The binder covers a patch of the Bacteroidales toxin RelE that runs from a leucine-rich helix across to a set of strands, where valines sit among charged side chains. The design is a 76-residue helical minibinder. Its first helix spans this patch, while its second meets the target's leucines.

Target sequence: MGRFKEDTACCPTLGMSLLLSAKSNTVKIRGAEILNDCCERHADVRTALIKWIQFVSRASWKNHSELKRDFPSADYVGGDRYVFNIRGNRYRLICVAVFFAGRLDIRFIGTHAEYDKINAQTI

Starting binder sequence: LSAREKADYMLDALEDYIENFAKIMEKAKNEGDKEKFREARKLMRLIIRIYYRLAKRFGLKPAKKIYKIYEKWILQ

Predicted complex (target, then binder):
Amino acid sequence: MGRFKEDTACCPTLGMSLLLSAKSNTVKIRGAEILNDCCERHADVRTALIKWIQFVSRASWKNHSELKRDFPSADYVGGDRYVFNIRGNRYRLICVAVFFAGRLDIRFIGTHAEYDKINAQTI
Amino acid sequence: LSAREKADYMLDALEDYIENFAKIMEKAKNEGDKEKFREARKLMRLIIRIYYRLAKRFGLKPAKKIYKIYEKWILQ
Repeated sequence: MGRFKEDTACCPTLGMSLLLSAKSNTVKIRGAEILNDCCERHADVRTALIKWIQFVSRASWKNHSELKRDFPSADYVGGDRYVFNIRGNRYRLICVAVFFAGRLDIRFIGTHAEYDKINAQTI
Repeated sequence: LSAREKADYMLDALEDYIENFAKIMEKAKNEGDKEKFREARKLMRLIIRIYYRLAKRFGLKPAKKIYKIYEKWILQ
């Protein structure tokens, strides 16, 4: 049984292979009910939000740079929070990004005027 | 994020991991792959131990679904 038939020296163990296959790599959204409430109040945002959700749910951001690569216009505002522009500049969406856990925790979505009334760093 | 808040998010991620191991174990059982089943069960037991220790350390409530997975796949 030659090394060319089976290359165990270059392959991870079964345990390591299982750990890699069990790992969740894509972003999971928390707080999606906030997005649904916005769609009920503002019919024009629904298509943009669905597209944003679909993109984010397939993303696998490990850090700030990877998020910014996918969303150059997203602003980091402190407190692990990012502000996304939805439907151009019509809506602002605030999320806590938890890269080590693969989570994007929705805290707020609203019009520009509604955004001006909240503290983005603490909501 | 505070340390307790970070731990809460980490518990959430570990729950995903445990659920994925349960799926791997179920598939291995259905395929008759005893080595994969045994190894996945060993890793699940370790990860569940880490999960409960982390929850206890920060005073966080473990999810009922994790105990059901532990009861089904480990305690038998």

Every substitution is in the binder, and each mutant is built on and compared with the current lead, the best design so far. All structures and binding effects here are computed estimates that only experiments could confirm.

## Y9F

Which way does Y9F shift affinity for the target? Downward; predicted affinity drops. In helix 1, the binder's Y9 rests against target R30, V98, F100, R103 and D105, and hydrogen-bonds to D105 and R107. Phenylalanine keeps the ring but lacks the hydroxyl, and the mutant cannot be placed reliably on the target. This suggests that the hydroxyl helps anchor the helix.

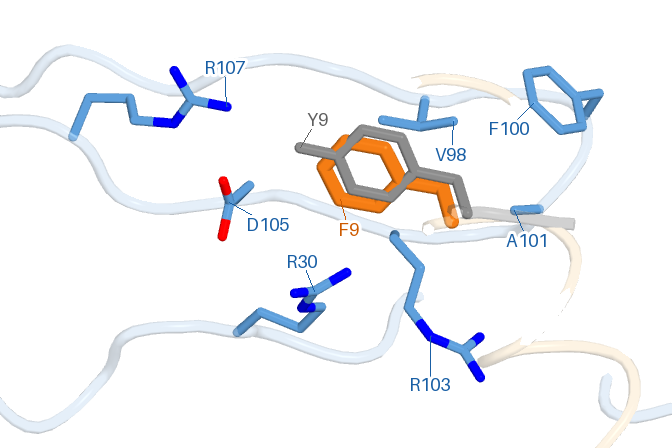
Y9F near target R30, D105 and R107, with the old side chain gray, the new one orange and target residues blue. Each close-up shows one of several predicted models, with close polar atoms joined by dashes; the discussion ignores those that don't recur across predictions.

## L1R

Does L1R improve binding, or is it a liability? It's predicted to be a serious liability. At the binder's N-terminus, L1 touches target V98 and makes a backbone hydrogen bond to target D80. With arginine, the modelled binding mode becomes uncertain. A long, charged side chain may be a poor partner for that valine.

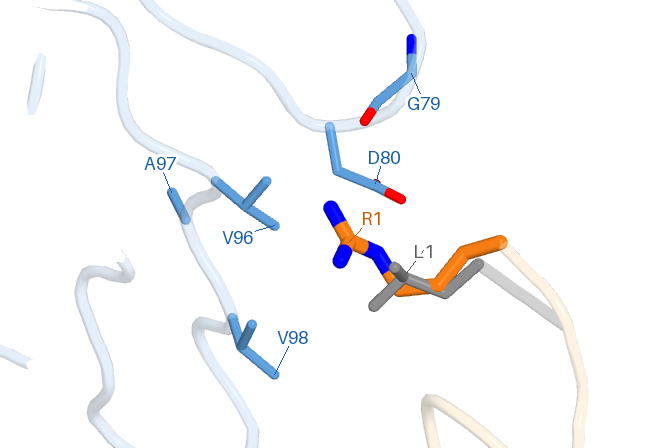
L1R overlaid on the earlier design's pose, near target D80, V96 and V98.

## F21L

Does F21L sacrifice binding strength? No, predicted strength is roughly preserved. The binder's F21, in helix 1, lies against target L18, L19 and A22, whereas the smaller leucine reaches only A22. Helix 2 also loses some contact with target G15 and L18. These losses seem tolerable, but with no gain the current lead keeps phenylalanine.

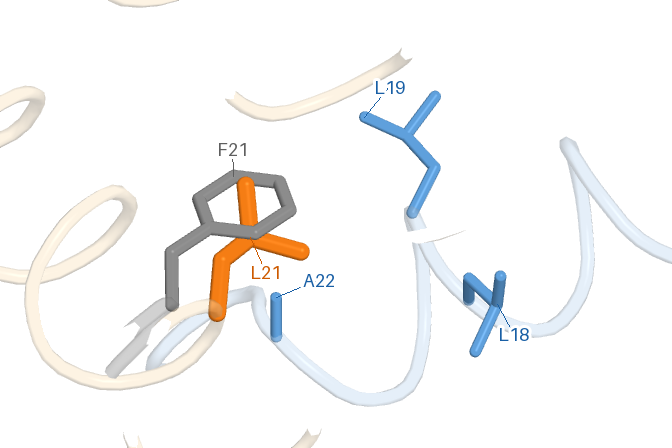
F21L beside target L18, L19 and A22.

## E35K

In which direction does E35K move affinity? Neither; computed affinity is about unchanged. The binder's E35, in helix 2, only grazes target L14, and lysine settles against it, presumably using its long carbon stem. Neither the closer contact nor the reversed charge brings a clear benefit, so glutamate stays.

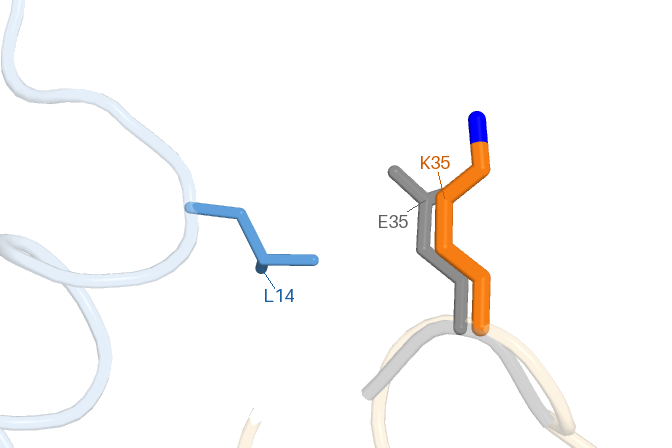
E35K next to target L14.

## Y17Q

Is Y17Q an improvement or a liability? Neither; it's predicted to be neutral. In helix 1, the binder's Y17 contacts target L19, A22 and K23 and hydrogen-bonds to the L19 backbone. Glutamine retains only the A22 contact, and binder E39 loses touch with target G15. Tyrosine's extra interactions apparently bring little net benefit, though it remains in the current lead.

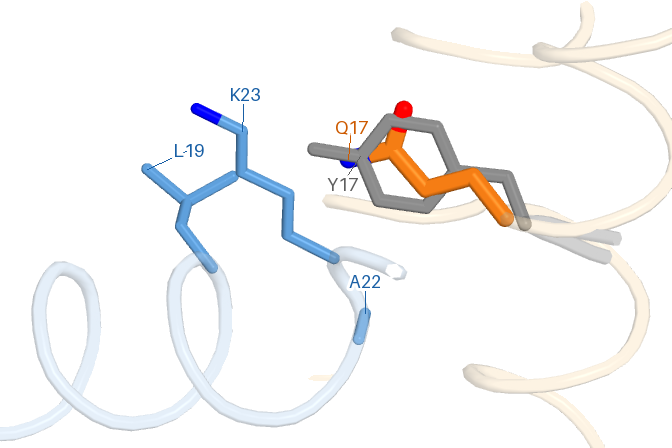
Y17Q with target L19, A22 and K23.

## Y9Q

Does Y9Q give up binding strength? Yes, modelled binding weakens. Glutamine can form hydrogen bonds, but it is shorter and more flexible than the tyrosine that reaches target D105 and R107, and no dependable bound structure emerges. Together with Y9F, this suggests that the site needs both the ring and its polar tip.

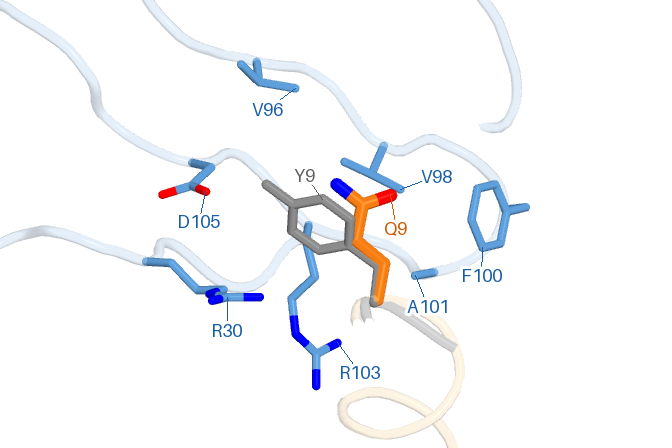
Y9Q superimposed on the earlier design's pose, among target R30, V98, F100, R103 and D105.

## A40T

Does A40T push affinity up or down? Neither way; expected affinity holds about level. Like alanine, threonine at this helix 2 position only brushes target L18. Elsewhere, binder D16 gains contact with target S24, while binder Y17 and F21 lose their hold on target L19 and L18, respectively. The substitution is not kept.

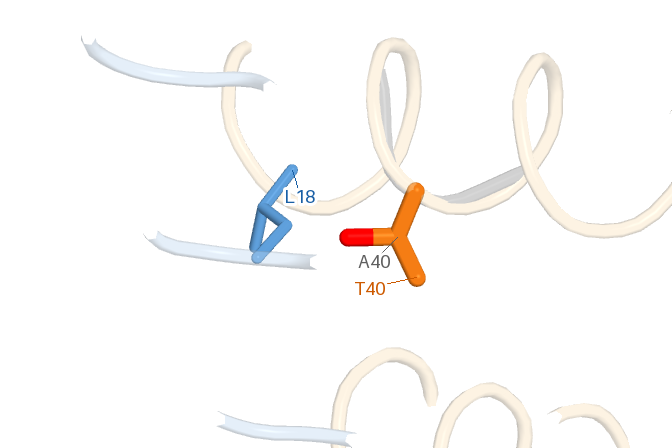
A40T near target L18, with the old binder overlaid on the new pose.

## Y17F

Does Y17F help binding or hurt it? It improves predicted binding. Phenylalanine keeps the ring's contacts with target L19, A22 and K23, although the hydrogen bond to the L19 backbone goes, as does binder E39's contact with target G15.

A plausible reading is that the hydroxyl costs more to pull out of water than its bond repays. That would also fit Y17Q, which sheds the hydroxyl but loses the useful ring too. Y17F joins the current lead.

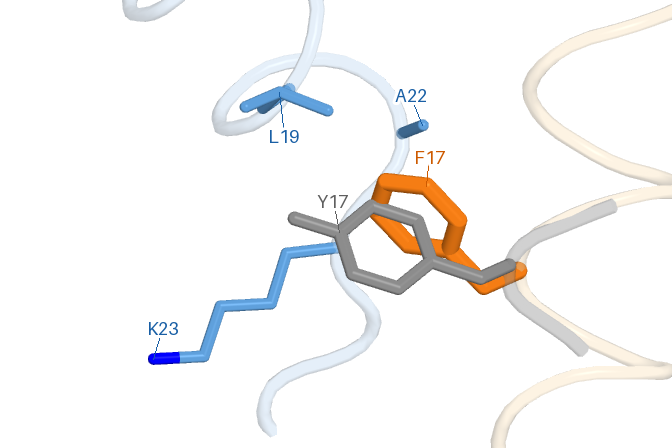
Y17F alongside target L19, A22 and K23.

## Y9F+E39Q

Does Y9F+E39Q sacrifice binding strength? Yes, the predicted loss is large. The pair removes the hydroxyl that bonds to target D105 and R107 and neutralizes binder E39, which sits in helix 2 against target L14 and L18. The resulting complex is too uncertain to interpret. Y9F is already harmful in the starting design, and E39Q may add to the damage, but its share is not isolated.

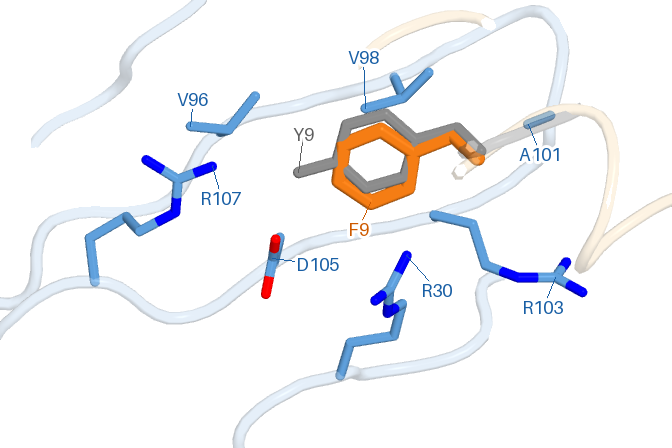
Y9F from the double mutant, laid onto the earlier design's pose near target R30, D105 and R107.

## L46I

Which way does L46I move affinity? Neither; the estimate stays about the same. Leucine and isoleucine are similarly hydrophobic, and neither makes lasting contact with the target from this spot in helix 2. Binder E35 picks up a contact with target L14, but the current lead is unchanged.

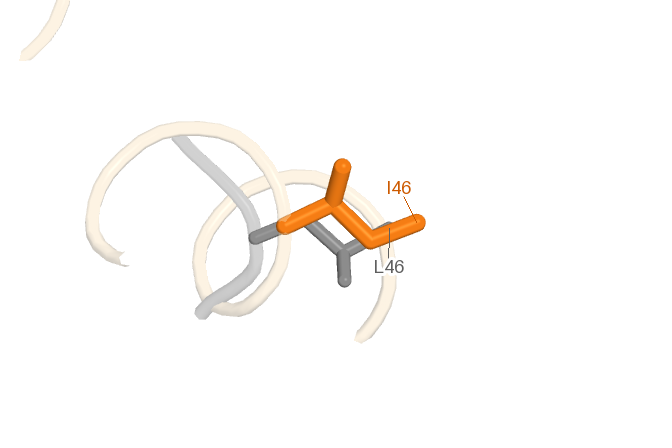
L46I, with no target residue near enough to show.

## I47F

Does I47F improve binding, or is it a liability? It improves computed binding. The binder's I47, in helix 2, hardly reaches target L19, while the larger phenylalanine rests against it, probably filling out the hydrophobic interface.

Helix 1 adjusts too. Binder D8 gains a salt bridge to target R30, and binder Y9 and D12 settle against target F100 and R103, respectively. Meanwhile, binder K6, F17 and F21 lose their respective contacts with target F100, L19 and L18. I47F is carried forward with Y17F.

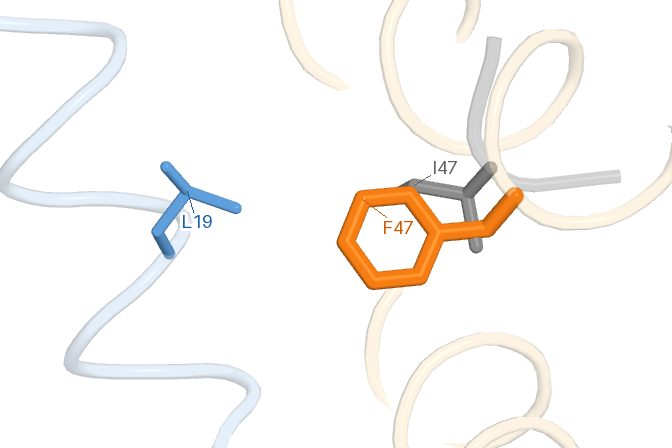
I47F beside target L19.

## E39S

Does E39S cost binding strength? Yes, predicted strength falls sharply. The binder's E39 lies along target L14, G15 and L18, but the short serine reaches only L14. Farther away, binder D12 loses its salt bridge to target R30, and other helix 1 contacts are traded. Glutamate's length probably helps seat helix 2, though its charge may matter as well.

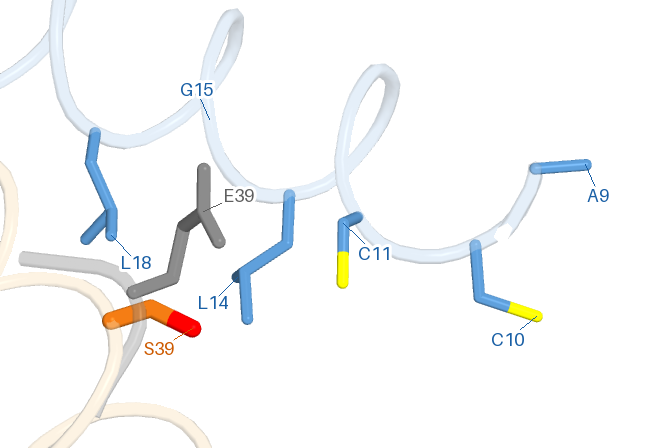
E39S with nearby target residues, including L14, G15 and L18.

## K42R+Y67F

In which direction does K42R+Y67F shift affinity? Upward; predicted affinity rises. Neither binder position 42 in helix 2 nor 67 in helix 3 holds a consistent target contact, before or after. Elsewhere, binder N20 gains a hydrogen bond to target S24, and binder F21 regains target L18. The effect may be indirect, and neither substitution can be credited alone. Both enter the current lead.

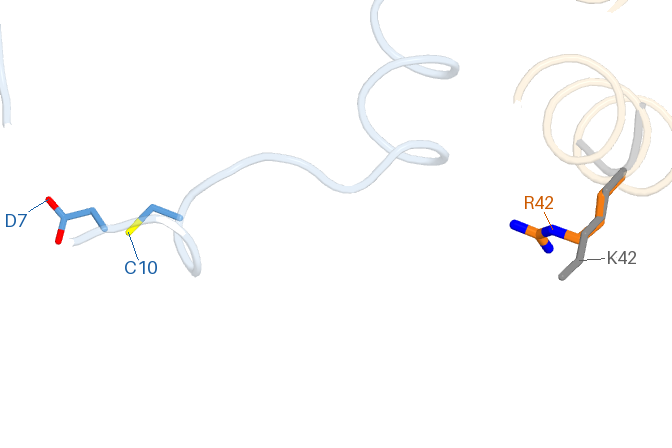
K42R from the double mutant, with target D7 and C10.

## L1V

Is L1V a gain or a liability? It's a liability for modelled binding. In the current lead, L1 touches target V96 and makes a backbone hydrogen bond to target D80, whereas valine only skims both. Binder E5 gains a salt bridge to target R107, but binder N20 loses its bond to target S24. Alongside L1R, this suggests that the position needs reach as well as hydrophobic character.

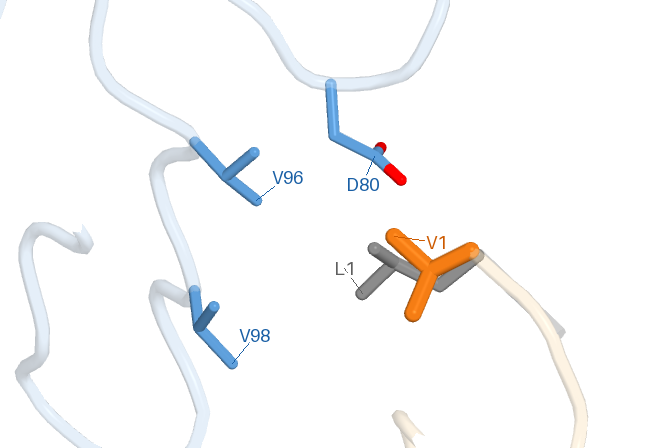
L1V near target D80, V96 and V98.

## E71I

Does E71I sacrifice binding strength? No, predicted strength improves. Neither residue engages the target steadily from this helix 3 position, so the contacts do not explain the gain. Replacing a charged side chain with a hydrophobic one might affect the binder's own fold, but that is a guess. E71I joins the current lead.

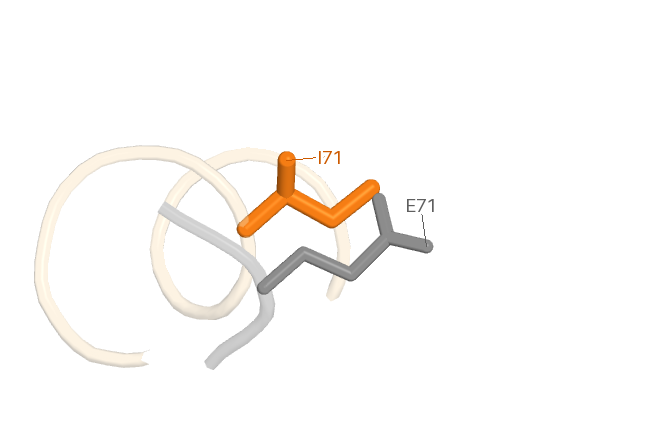
E71I, with no target residue within drawing range.

## R49L

Does R49L raise affinity or lower it? Neither; expected affinity is about the same. This also swaps a charged residue for a hydrophobic one, now in helix 2, and neither has a stable target contact. Such swaps evidently bring no automatic benefit, and arginine stays.

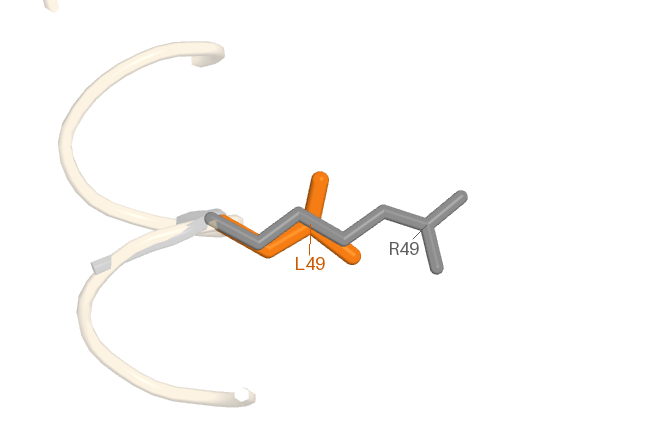
R49L, with no target residue close enough to appear.

## F17T+E39I

Does F17T+E39I improve binding, or is it a liability? It's a major liability in the prediction. Threonine keeps the ring's contact with target A22 but loses K23, while isoleucine keeps target L14 and L18 but loses G15. Among other shifts, binder D12's salt bridge to target R30 disappears. Both new side chains branch near the backbone and may lack the necessary reach, though their effects cannot be separated.

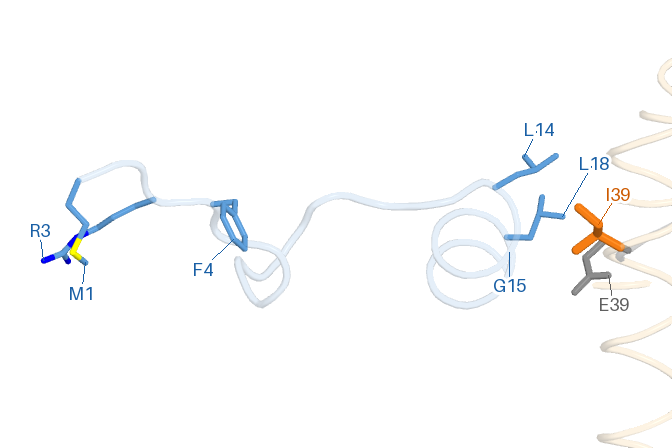
E39I from the double mutant, with target residues including L14, G15 and L18.

## N20E

Does N20E give up binding strength? Yes, computed binding is far weaker. In helix 1, the binder's N20 hydrogen-bonds to target S24 and the backbone of A22. Glutamate still touches A22 but loses these bonds, and binder I24 shifts from target S21 and A22 to L18. Asparagine's amide can donate hydrogen bonds and a charged carboxylate cannot, which likely contributes to the drop.

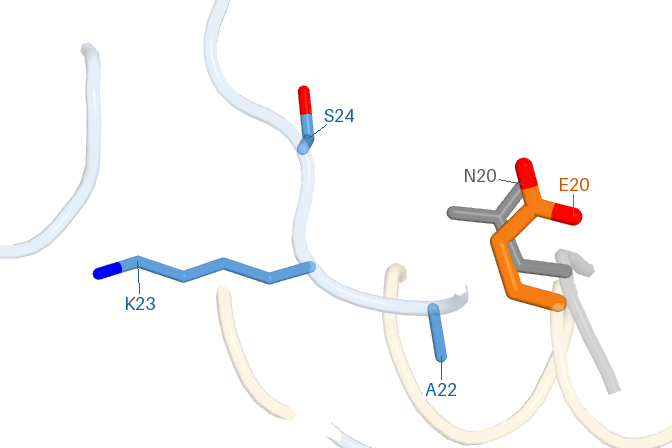
N20E beside target A22, K23 and S24.

## D16E+F21L

Which way does D16E+F21L shift affinity? Downward; predicted affinity drops. At position 16 in helix 1, glutamate keeps the salt bridges to target K28 and R103 and now hydrogen-bonds to S24. Leucine at 21 keeps target A22 but loses L18. Binder L1 gains contacts, while binder Y9 loses target F100 and binder D12 loses its bridge to target R30.

The longer acid may nudge the helix out of place. However, F21L alone is neutral in the starting design and untested in this one, so D16E cannot take the blame with certainty.

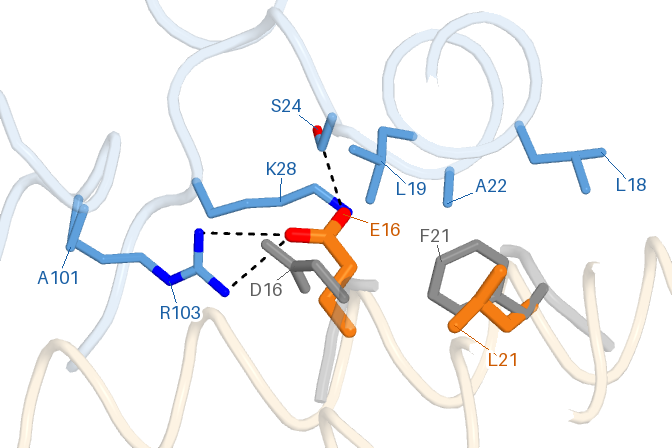
D16E+F21L with target L18, A22, S24, K28 and R103.

## The final design

The best design overall carries Y17F+K42R+I47F+Y67F+E71I. It is predicted to bind far better than the starting binder, and its interface is modelled with confidence.

Final sequence: LSAREKADYMLDALEDFIENFAKIMEKAKNEGDKEKFREARRLMRLFIRIYYRLAKRFGLKPAKKIFKIYIKWILQ

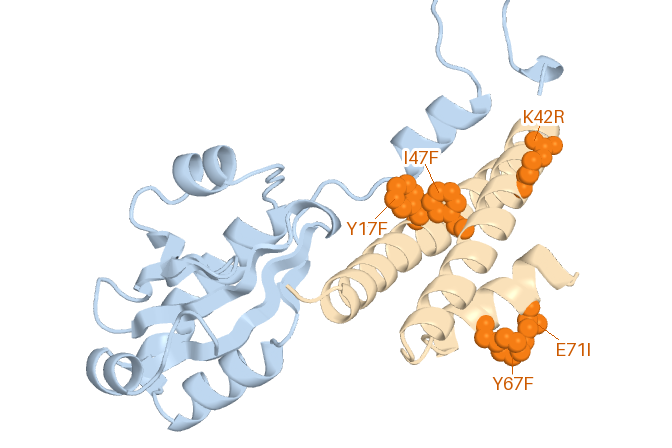
The whole final complex, with the target pale blue, the binder pale orange and side chains that differ from the start as orange spheres.

## What this target wants

Over the target's strands, the predictions favor tyrosine at binder position 9, with a ring for packing and a hydroxyl for target D105 and R107. Around it, the binder's acidic D8, D12 and D16 pair with the target's basic K28, R30 and R103.

Along the target's helix, they favor phenylalanine at binder positions 17 and 47, a hydrogen-bonding asparagine at 20 and glutamate at 39. Binder F21, I24 and L43 add hydrophobic contact, with leucine tolerated at 21 in the starting design. Leucine is the preferred residue of those tried at position 1, although it has no steady contact in the final model. K42R+Y67F and E71I are favored without direct target contact.

The predictions argue against removing the ring or hydroxyl at binder position 9, putting glutamate at 20, shrinking 39 to serine, or starting the chain with arginine or valine. They also suggest judging each hydrogen bond by its surroundings, since the same tyrosine-to-phenylalanine substitution is harmful beside the target's charged strands and helpful against its hydrophobic helix.